The target is a PadR family transcriptional regulator from Pseudonocardia sp.

Target sequence: MAVLLLAAAGHSPGNAARLIDVIRRLSGGIFSLSEHSVYHALHRLRNNRLMRVSWEDGTRRYLLTPLGERVLDTRRREWAAFSEGFDRVLDAGSPRDR

Starting binder sequence: SLKEEFEKTFEEVKKVPLVDTETFSKLMRQLRDIAAEAAEQGDMKLVFETGEASFKAMFEDFQ

In silico complex, binder last:
């Protein structure tokens, strides 16, 4: 949950509903989260200084801090390392890569 | 044993603070090394368990 919220805030800062919508659209509908399910994670991310809140036009916006960017970058690298072996075998077997 | 190494490593990664990216990366490498050795031994159950644990460590919110 936390990594998806960090990525959404890096892509399009916004309130909780906006971040949920960004995750849903970026995932092609695979991740359709509720505000109830993300509220605790947003609180933890803000409390750990990985996100900050700013106010624009009376609305709360969650943005990444420099620390949040570093955490997100680390998680991206570890996902790439985890998935690399699978991707290489699957891609090598694909006739679509003509 | 390799299973015991897996269990210890997974318990450790669940406790890593979000901000401690260096310890997280170290433990994730250990999980990959365990999976590689399990595969060499033909222990596909441990390979799948280690893969599942790695996915959870990356995306679940551990307390």
């Amino acid at each position: 949950m936390a990594v998806l919220l960090l990525a959404a805030a890096g892509h399009s800062p916004g309130n909780a509903a906006r971040l949920i919508d960004v995750i849903r659209r970026l995932s092609g509908g695979i991740f359709s989260l509720s505000e109830h399910s993300v509220y605790h994670a947003l609180h933890r991310l803000r409390n750990n200084r990985l996100m900050r809140v700013s106010w624009e036009d009376g609305t709360r916006r969650y943005l990444l801090t420099p620390l949040g960017e570093r955490v997100l970058d680390t998680r991206r690298r570890e996902w790439a390392a985890f998935s690399e072996g699978f991707d290489r075998v699957l891609d090598a077997g694909s006739p679509r890569d003509r | 044993s390799l299973k015991e190494e897996f269990e210890k490593t997974f318990e450790e990664v669940k406790k890593v603070p979000l901000v401690d990216t260096e310890t997280f990366s170290k433990l994730m490498r250990q999980l990959r090394d365990i999976a590689a050795e399990a595969a060499e031994q033909g222990d596909m159950k441990l390979v799948f368990e280690t893969g599942e644990a790695s996915f959870k460590a990356m995306f679940e919110d551990f307390q």

Every structure and binding outcome described here is a computational prediction, not a measurement.

## Trial 1

The binder receives Phe24Met, Arg32Gln and Asp61Glu. Phe24 lies against the target's Arg75 and Glu78, Arg32 forms a salt bridge with Glu78 and touches Ala81, and Asp61 hydrogen-bonds to the target's Ala2 backbone. Predicted binding is much weaker. The variant cannot be placed reliably, but neutral glutamine cannot preserve a salt bridge, which may contribute.

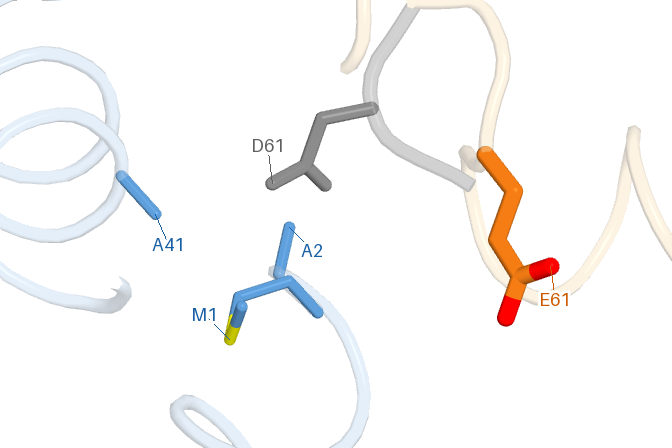
Asp61Glu overlaid on the earlier pose near Met1, Ala2 and Ala41, with the old side chain gray, the new one orange and target residues blue. In every panel, a dashed line is a polar contact in that particular model; some don't hold up in repeat predictions, and the text doesn't count them.

## Trial 2

Leu18Met, Thr21Ser and Arg32Tyr alter binder residues that meet the target at Leu50, at Val71 and Thr74, and at Glu78 and Ala81, respectively. The result is weaker predicted binding. The pose is again uncertain, so losing threonine's methyl group or arginine's charge is only a possible explanation.

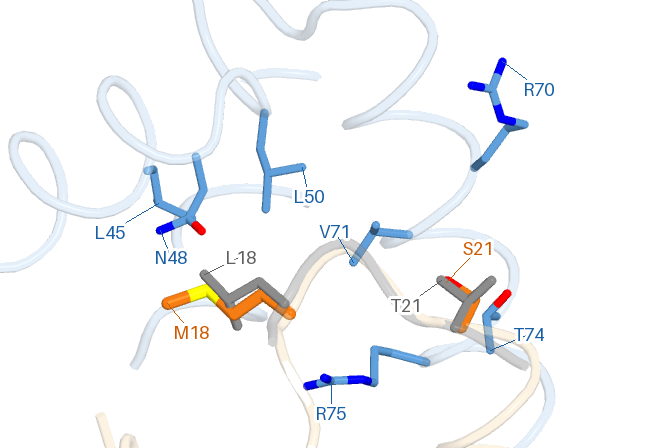
Leu18Met and Thr21Ser with target residues including Leu50, Val71 and Thr74.

## Trial 3

This trial combines Leu18Ala, Phe24Leu and Phe62Leu. Leu18 touches the target's Leu50, Phe24 its Arg75 and Glu78, and Phe62 grazes its Arg44. Predicted binding weakens. Leu62 reaches the target's Ala2 and Arg75, but Ala18 makes only glancing contacts and Leu24 loses Glu78. The smaller side chains probably cover less of the surface.

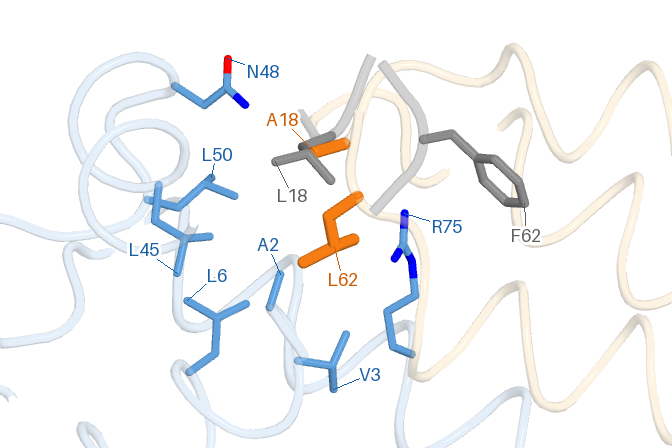
Leu18Ala and Phe62Leu with target residues including Ala2, Leu50 and Arg75.

## Trial 4

Val16Ala changes a loop residue with no lasting target contact, and Ser54Ala a third-helix residue beside the target's Phe82. Predicted binding is stronger, and this becomes the best design so far. Ala54 still touches Phe82, which gains the binder's Met28 and Arg32 as neighbours while losing Met58. Alanine favors helices and may suit an aromatic ring better than a hydroxyl does, though neither mutation is tested alone.

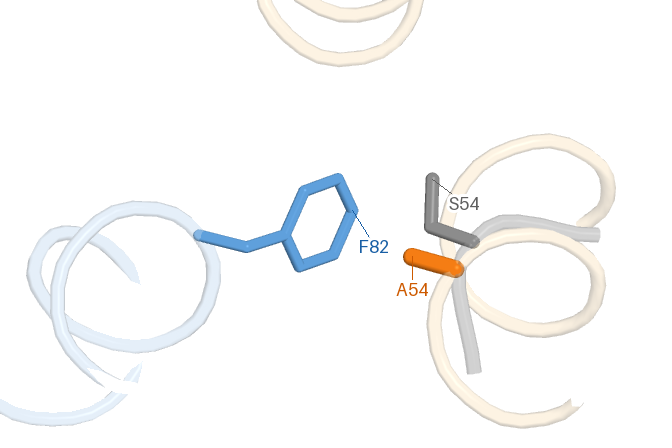
Ser54Ala beside the target's Phe82.

## Trial 5

Next come Val19Thr, Ala35Leu and Met58Gln. Val19 contacts the target's Asn48 and Leu67, Met58 its Arg75 and Trp79, and Ala35 nothing consistently. Predicted binding strengthens again, and all three are carried forward.

Thr19 retains Leu67, while Leu35 extends to the target's Phe82 and Phe86. Gln58 keeps methionine's neighbours and hydrogen-bonds to the Arg75 backbone, and the binder's backbone at 57 and 58 also bonds to Arg75. Added nonpolar contact and new hydrogen bonds could both contribute.

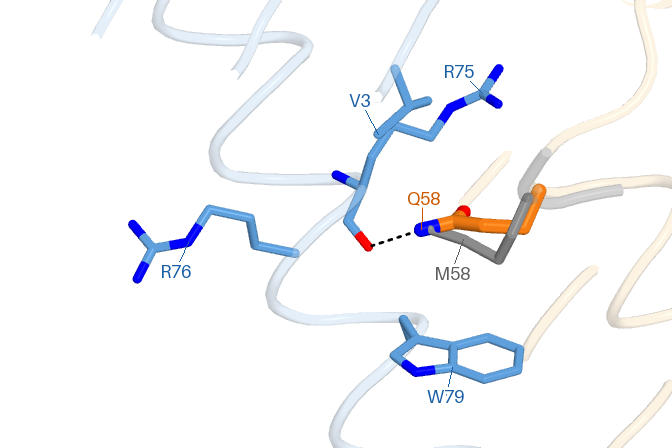
Met58Gln with the target's Val3, Arg75, Arg76 and Trp79.

## Trial 6

The mutations are Leu35Arg, Ala54Phe and Gln63Met. Leu35 and Ala54 both meet the target's Phe82, Leu35 also meets Phe86, and Gln63 rests against its Arg44. Predicted binding becomes far weaker. Yet Arg35 hydrogen-bonds to the Phe82 backbone, and Phe54 reaches the target's Glu78 and Trp79. A charge among aromatic rings, or crowding at position 54, may cost more than the added contacts return.

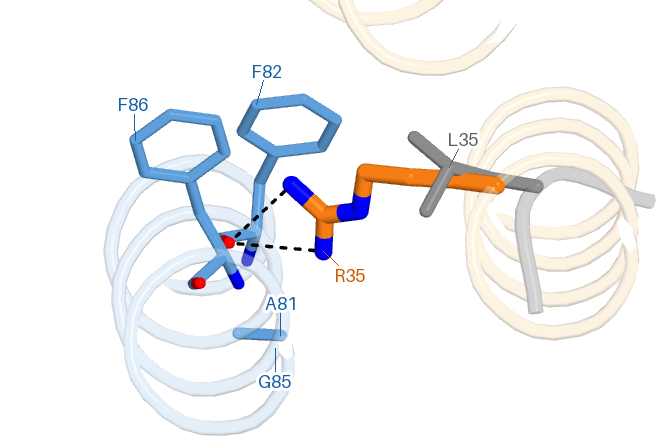
Leu35Arg with the target's Ala81, Phe82, Gly85 and Phe86.

## Trial 7

Asp33Glu and Glu37Lys, both away from the target, accompany Ala54Gly, next to its Phe82. Predicted binding is essentially unchanged, so the best design so far stands. Gly54 only brushes the target's Trp79 and Phe82. The alanine methyl appears dispensable, unless the other mutations offset its loss.

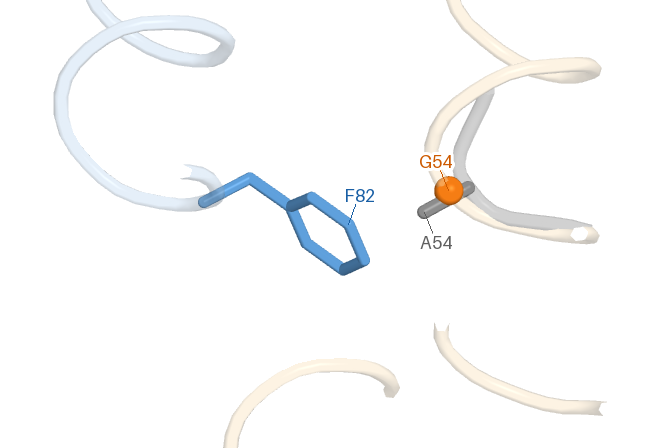
Ala54Gly beside the target's Phe82.

## Trial 8

Ser25Gly, Ala54Met and Gln58Asp are tried together. Ser25 hydrogen-bonds to the target's Glu78, Ala54 touches Phe82, and Gln58 bonds to Arg75 alongside Trp79. Much weaker binding is predicted, with no dependable pose. Glycine has no hydroxyl, methionine adds bulk, and aspartate cannot donate a hydrogen bond as glutamine does, so any of them could be responsible.

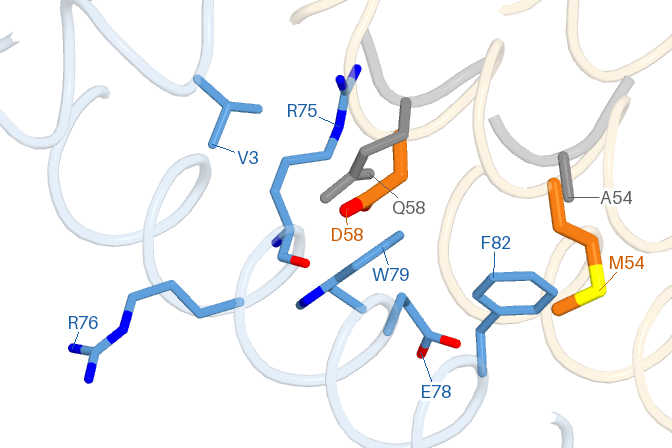
Gln58Asp and Ala54Met with target residues including Arg75, Trp79 and Phe82.

## Trial 9

Phe24Leu returns, now with Phe59Tyr. Phe24 contacts the target's Arg75 and Glu78, while Phe59 sits against its Val3, Leu4 and Trp79 and shares a backbone hydrogen bond with Met1. Predicted binding is far weaker. Leu24 again loses Glu78. Tyr59 keeps the backbone bond and Leu4 but trades Val3 and Trp79 for the target's Met1 and Phe31, suggesting that the hydroxyl fits this nonpolar site poorly.

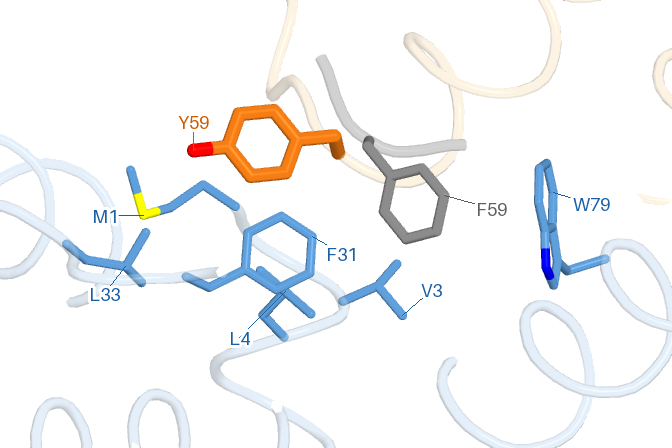
Phe59Tyr with target residues including Met1, Leu4, Phe31 and Trp79.

## Trial 10

Lys26Arg changes a residue with no persistent target contact, and Phe55Lys one that leans on the target's Trp79. Predicted binding is stronger, making this the best design so far. Lys55 still touches Trp79, Arg26 stays clear, and the binder's Asp61 gains contact with the target's Arg44. Lysine may offer its carbon chain to the ring while leaving its charge in water, but the contacts do not single out a cause.

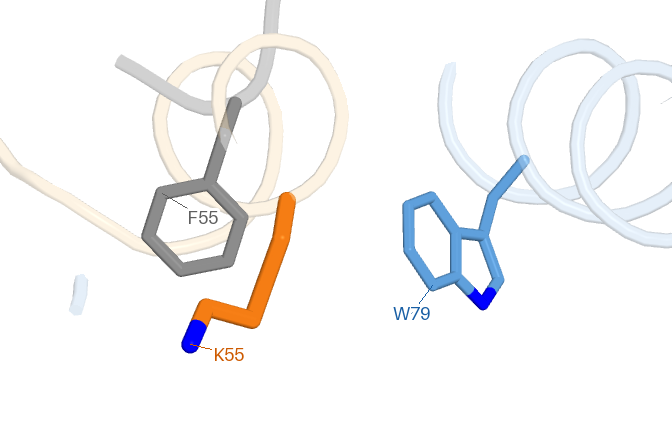
Phe55Lys beside the target's Trp79.

## Trial 11

Of the binder residues changed by Glu7Asp, Thr50Val and Ala53Val, only Thr50 touches the target, at Phe82. The variant has weaker predicted binding. Val50 keeps that contact, but Lys55 loses the target's Trp79 and Asp61 loses its Met1. Aspartate and valine favor helices less than glutamate and alanine, so the effect may be indirect.

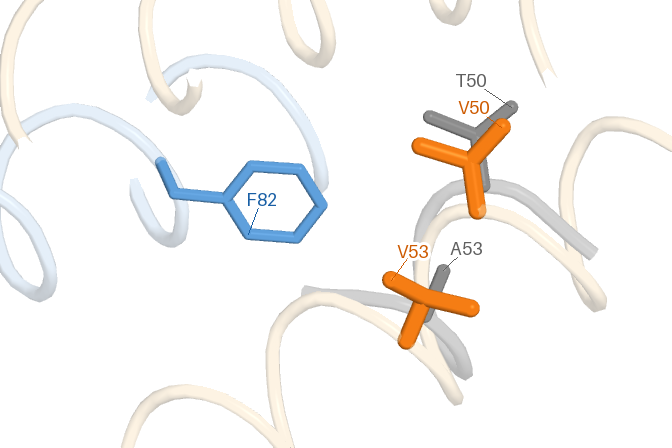
Thr50Val and Ala53Val with the target's Phe82.

## Trial 12

Thr50Val, beside the target's Phe82, and Ala53Val, off the interface, are repeated with Glu7 intact. Predicted binding is again weaker. Val50 still meets Phe82, while the binder's Asp61 loses its backbone partners on the target, Met1 and Ala2. The previous decline therefore does not require Glu7Asp.

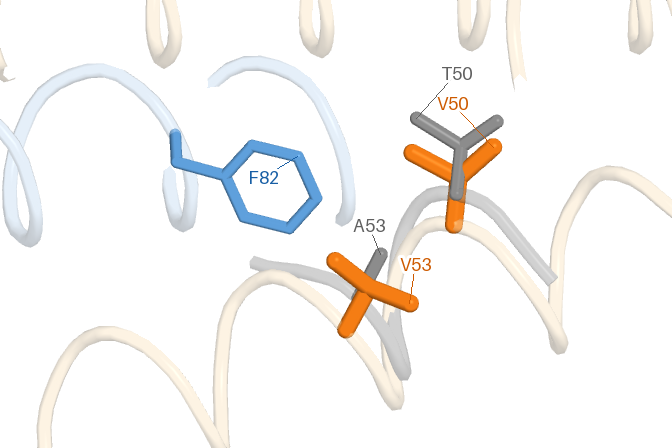
The pair Thr50Val and Ala53Val with the target's Phe82.

## Trial 13

Glu7Asp is now paired with Ala53Val, so neither mutation involves a contact residue. Predicted binding turns out much weaker. Both positions stay clear of the target, yet the binder's Leu35, Phe48 and Thr50 lose the target's Val89, Phe86 and Phe82, respectively, while Phe24 and Met28 gain Trp79. The helices may settle differently, though the contacts do not explain why this pair fares worse than all three mutations together.

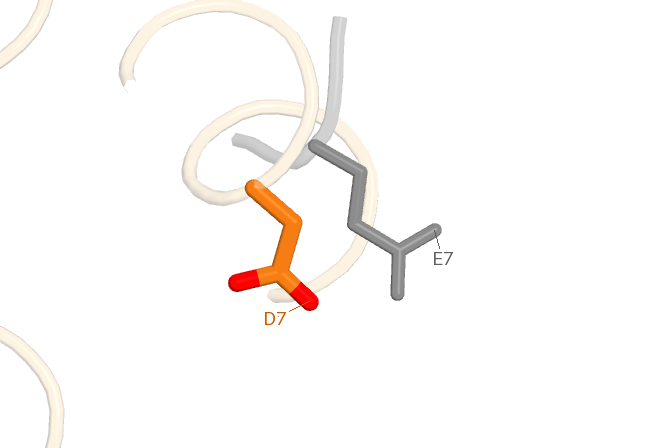
Glu7Asp, with no target residue near enough to draw.

## Trial 14

Met28Asn replaces a residue spanning the target's Glu78 and Phe82, and Glu60Leu one that skims its Met1. Binding is predicted to be far weaker. Asn28 retains only Glu78, Leu60 has no stable contact, and the binder's Ala57 loses its backbone bond to the target's Arg75. Short, polar asparagine probably cannot cover Phe82 as methionine does.

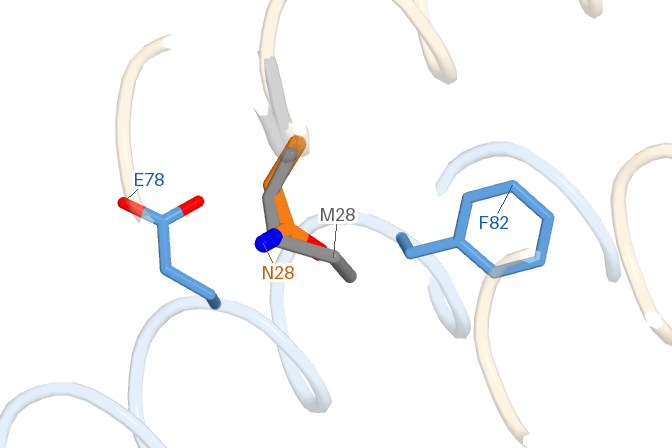
Met28Asn with the target's Glu78 and Phe82.

## Trial 15

Phe6Leu, Asp33Glu and Ala53Val all affect binder residues without regular target contact. Predicted binding is stronger, and the variant becomes the best design so far. The new residues also stay off the interface, while Leu35 gains the target's Gly85 and Lys55 loses its Trp79. These small shifts hardly explain the gain, which may arise within the binder's fold. Ala53Val appeared in three weaker variants, so its effect seems to depend on the accompanying mutations.

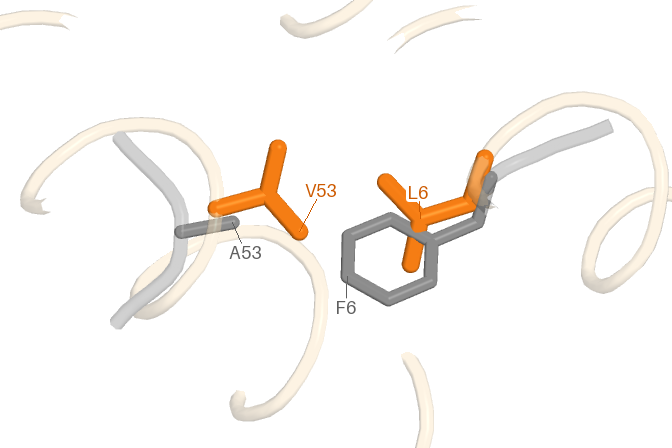
Phe6Leu and Ala53Val, with no target residue near enough to draw.

## Trial 16

This variant carries Phe24Met, Ala39Gln and Phe59Ser. Phe24 touches the target's Arg75 and Glu78, Ala39 its Val89, and Phe59 its Leu4, Trp79 and Met1 backbone. Predicted binding weakens sharply. Gln39 keeps Val89, but Met24 loses Glu78, Ser59 retains only the backbone bond, and Gln58 loses its hydrogen bond to the Arg75 backbone. Removing both rings likely leaves nonpolar surface uncovered.

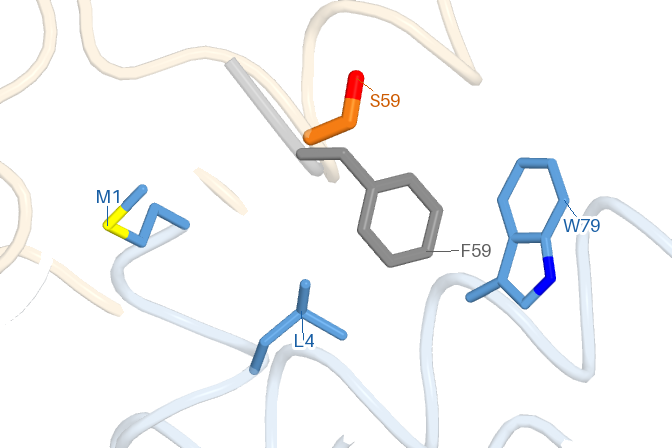
Phe59Ser with the target's Met1, Leu4 and Trp79.

## Trial 17

Ser25Glu, Arg32Asp and Ala39Pro all fall in the binder's second helix. Ser25 and Arg32 bond to the target's Glu78, and Ala39 touches its Val89. The outcome is much weaker predicted binding, and the binder's placement is uncertain. The new carboxylates would be expected to repel Glu78, and proline may disrupt the helix.

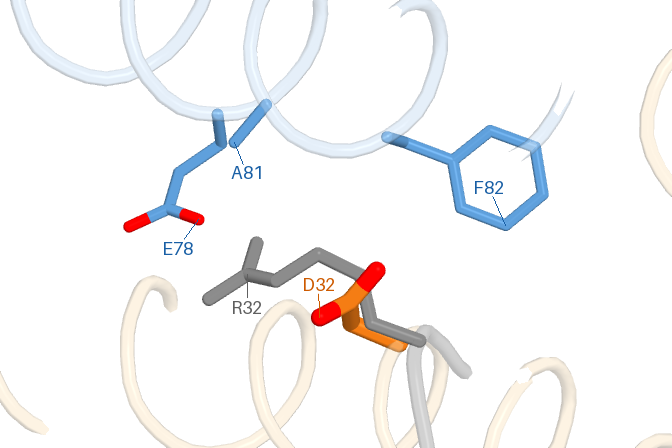
Arg32Asp overlaid on the earlier pose, with the target's Glu78, Ala81 and Phe82.

## Trial 18

The mutations are Ser25His, Leu35Val and Phe62Asp. Ser25 bonds to the target's Glu78, Leu35 covers its Phe82, Gly85, Phe86 and Val89, and Phe62 has no lasting contact. Predicted binding is weaker. His25 preserves the hydrogen bond and Asp62 grazes the target's Arg44, but Val35 loses Gly85 and Thr50 loses Phe82. Valine may be too short to fill this patch.

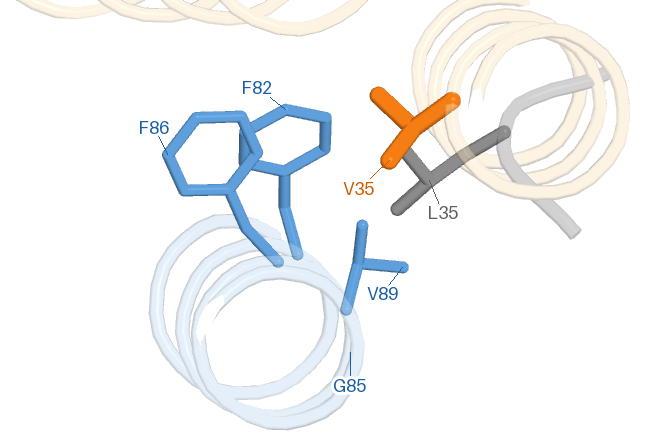
Leu35Val with the target's Phe82, Gly85, Phe86 and Val89.

## Trial 19

Ala54Glu and Gln58Glu alter the third helix, where Ala54 meets the target's Phe82 and Gln58 touches its Val3, Arg75 and Trp79 and bonds to the Arg75 backbone. Predicted binding is far weaker. The binder shifts position, with Glu54 still against Phe82 and Glu58 out of steady contact. Glutamate lacks glutamine's hydrogen-bond donor, and both charges are probably costly near aromatic rings.

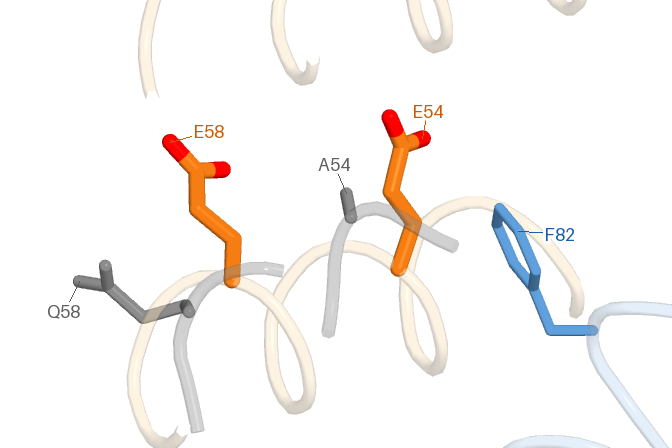
Gln58Glu and Ala54Glu near the target's Phe82, with the old binder overlaid on the new pose.

## What the predictions favor

The best design overall comes from trial 15. It has a confidently modelled interface and much stronger predicted binding than the starting binder.

Final binder sequence: SLKEELEKTFEEVKKAPLTDTETFSRLMRQLREILAEAAEQGDMKLVFETGEVAKKAQFEDFQ

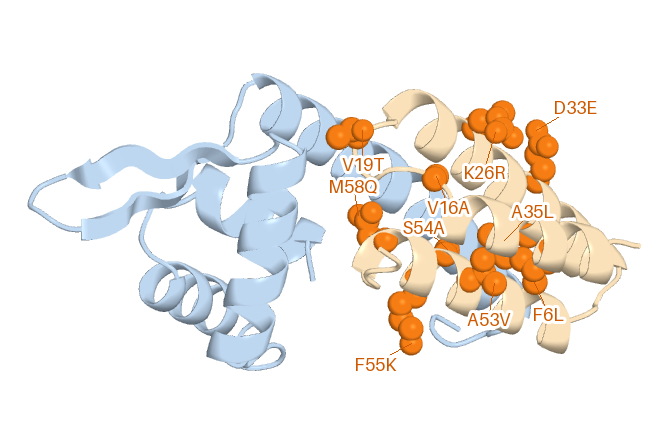
The final complex, with the target pale blue, the binder pale orange and side chains that differ from the start as orange spheres.

Because mutations were tested in groups, the preferences at single positions are inferences. The predictions favor nonpolar cover for the target's Phe82, Phe86, Val89 and Leu90, supplied by the binder's Met28, Leu31, Leu35, Ala39, Val47 and Phe48. Leucine suits position 35, and position 54 is best kept small, as alanine or glycine.

The target's Glu78 favors a positive partner at binder position 32 and a hydrogen-bond donor at 25. Around its Arg75 and Trp79, the predictions favor phenylalanine at binder positions 24 and 59 and a neutral, hydrogen-bonding glutamine at 58. At the edges, the binder's Leu18, Thr19 and Thr21 cover the target's Leu50, Leu67 and Val71, while Asp61 bonds to its Ala2 backbone and Arg44.

The changes to avoid, on these predictions, are acidic residues facing the target's Glu78 or at binder position 58, charge at 35, bulk or charge at 54, a short polar residue at 28, and replacement of either phenylalanine at 24 or 59.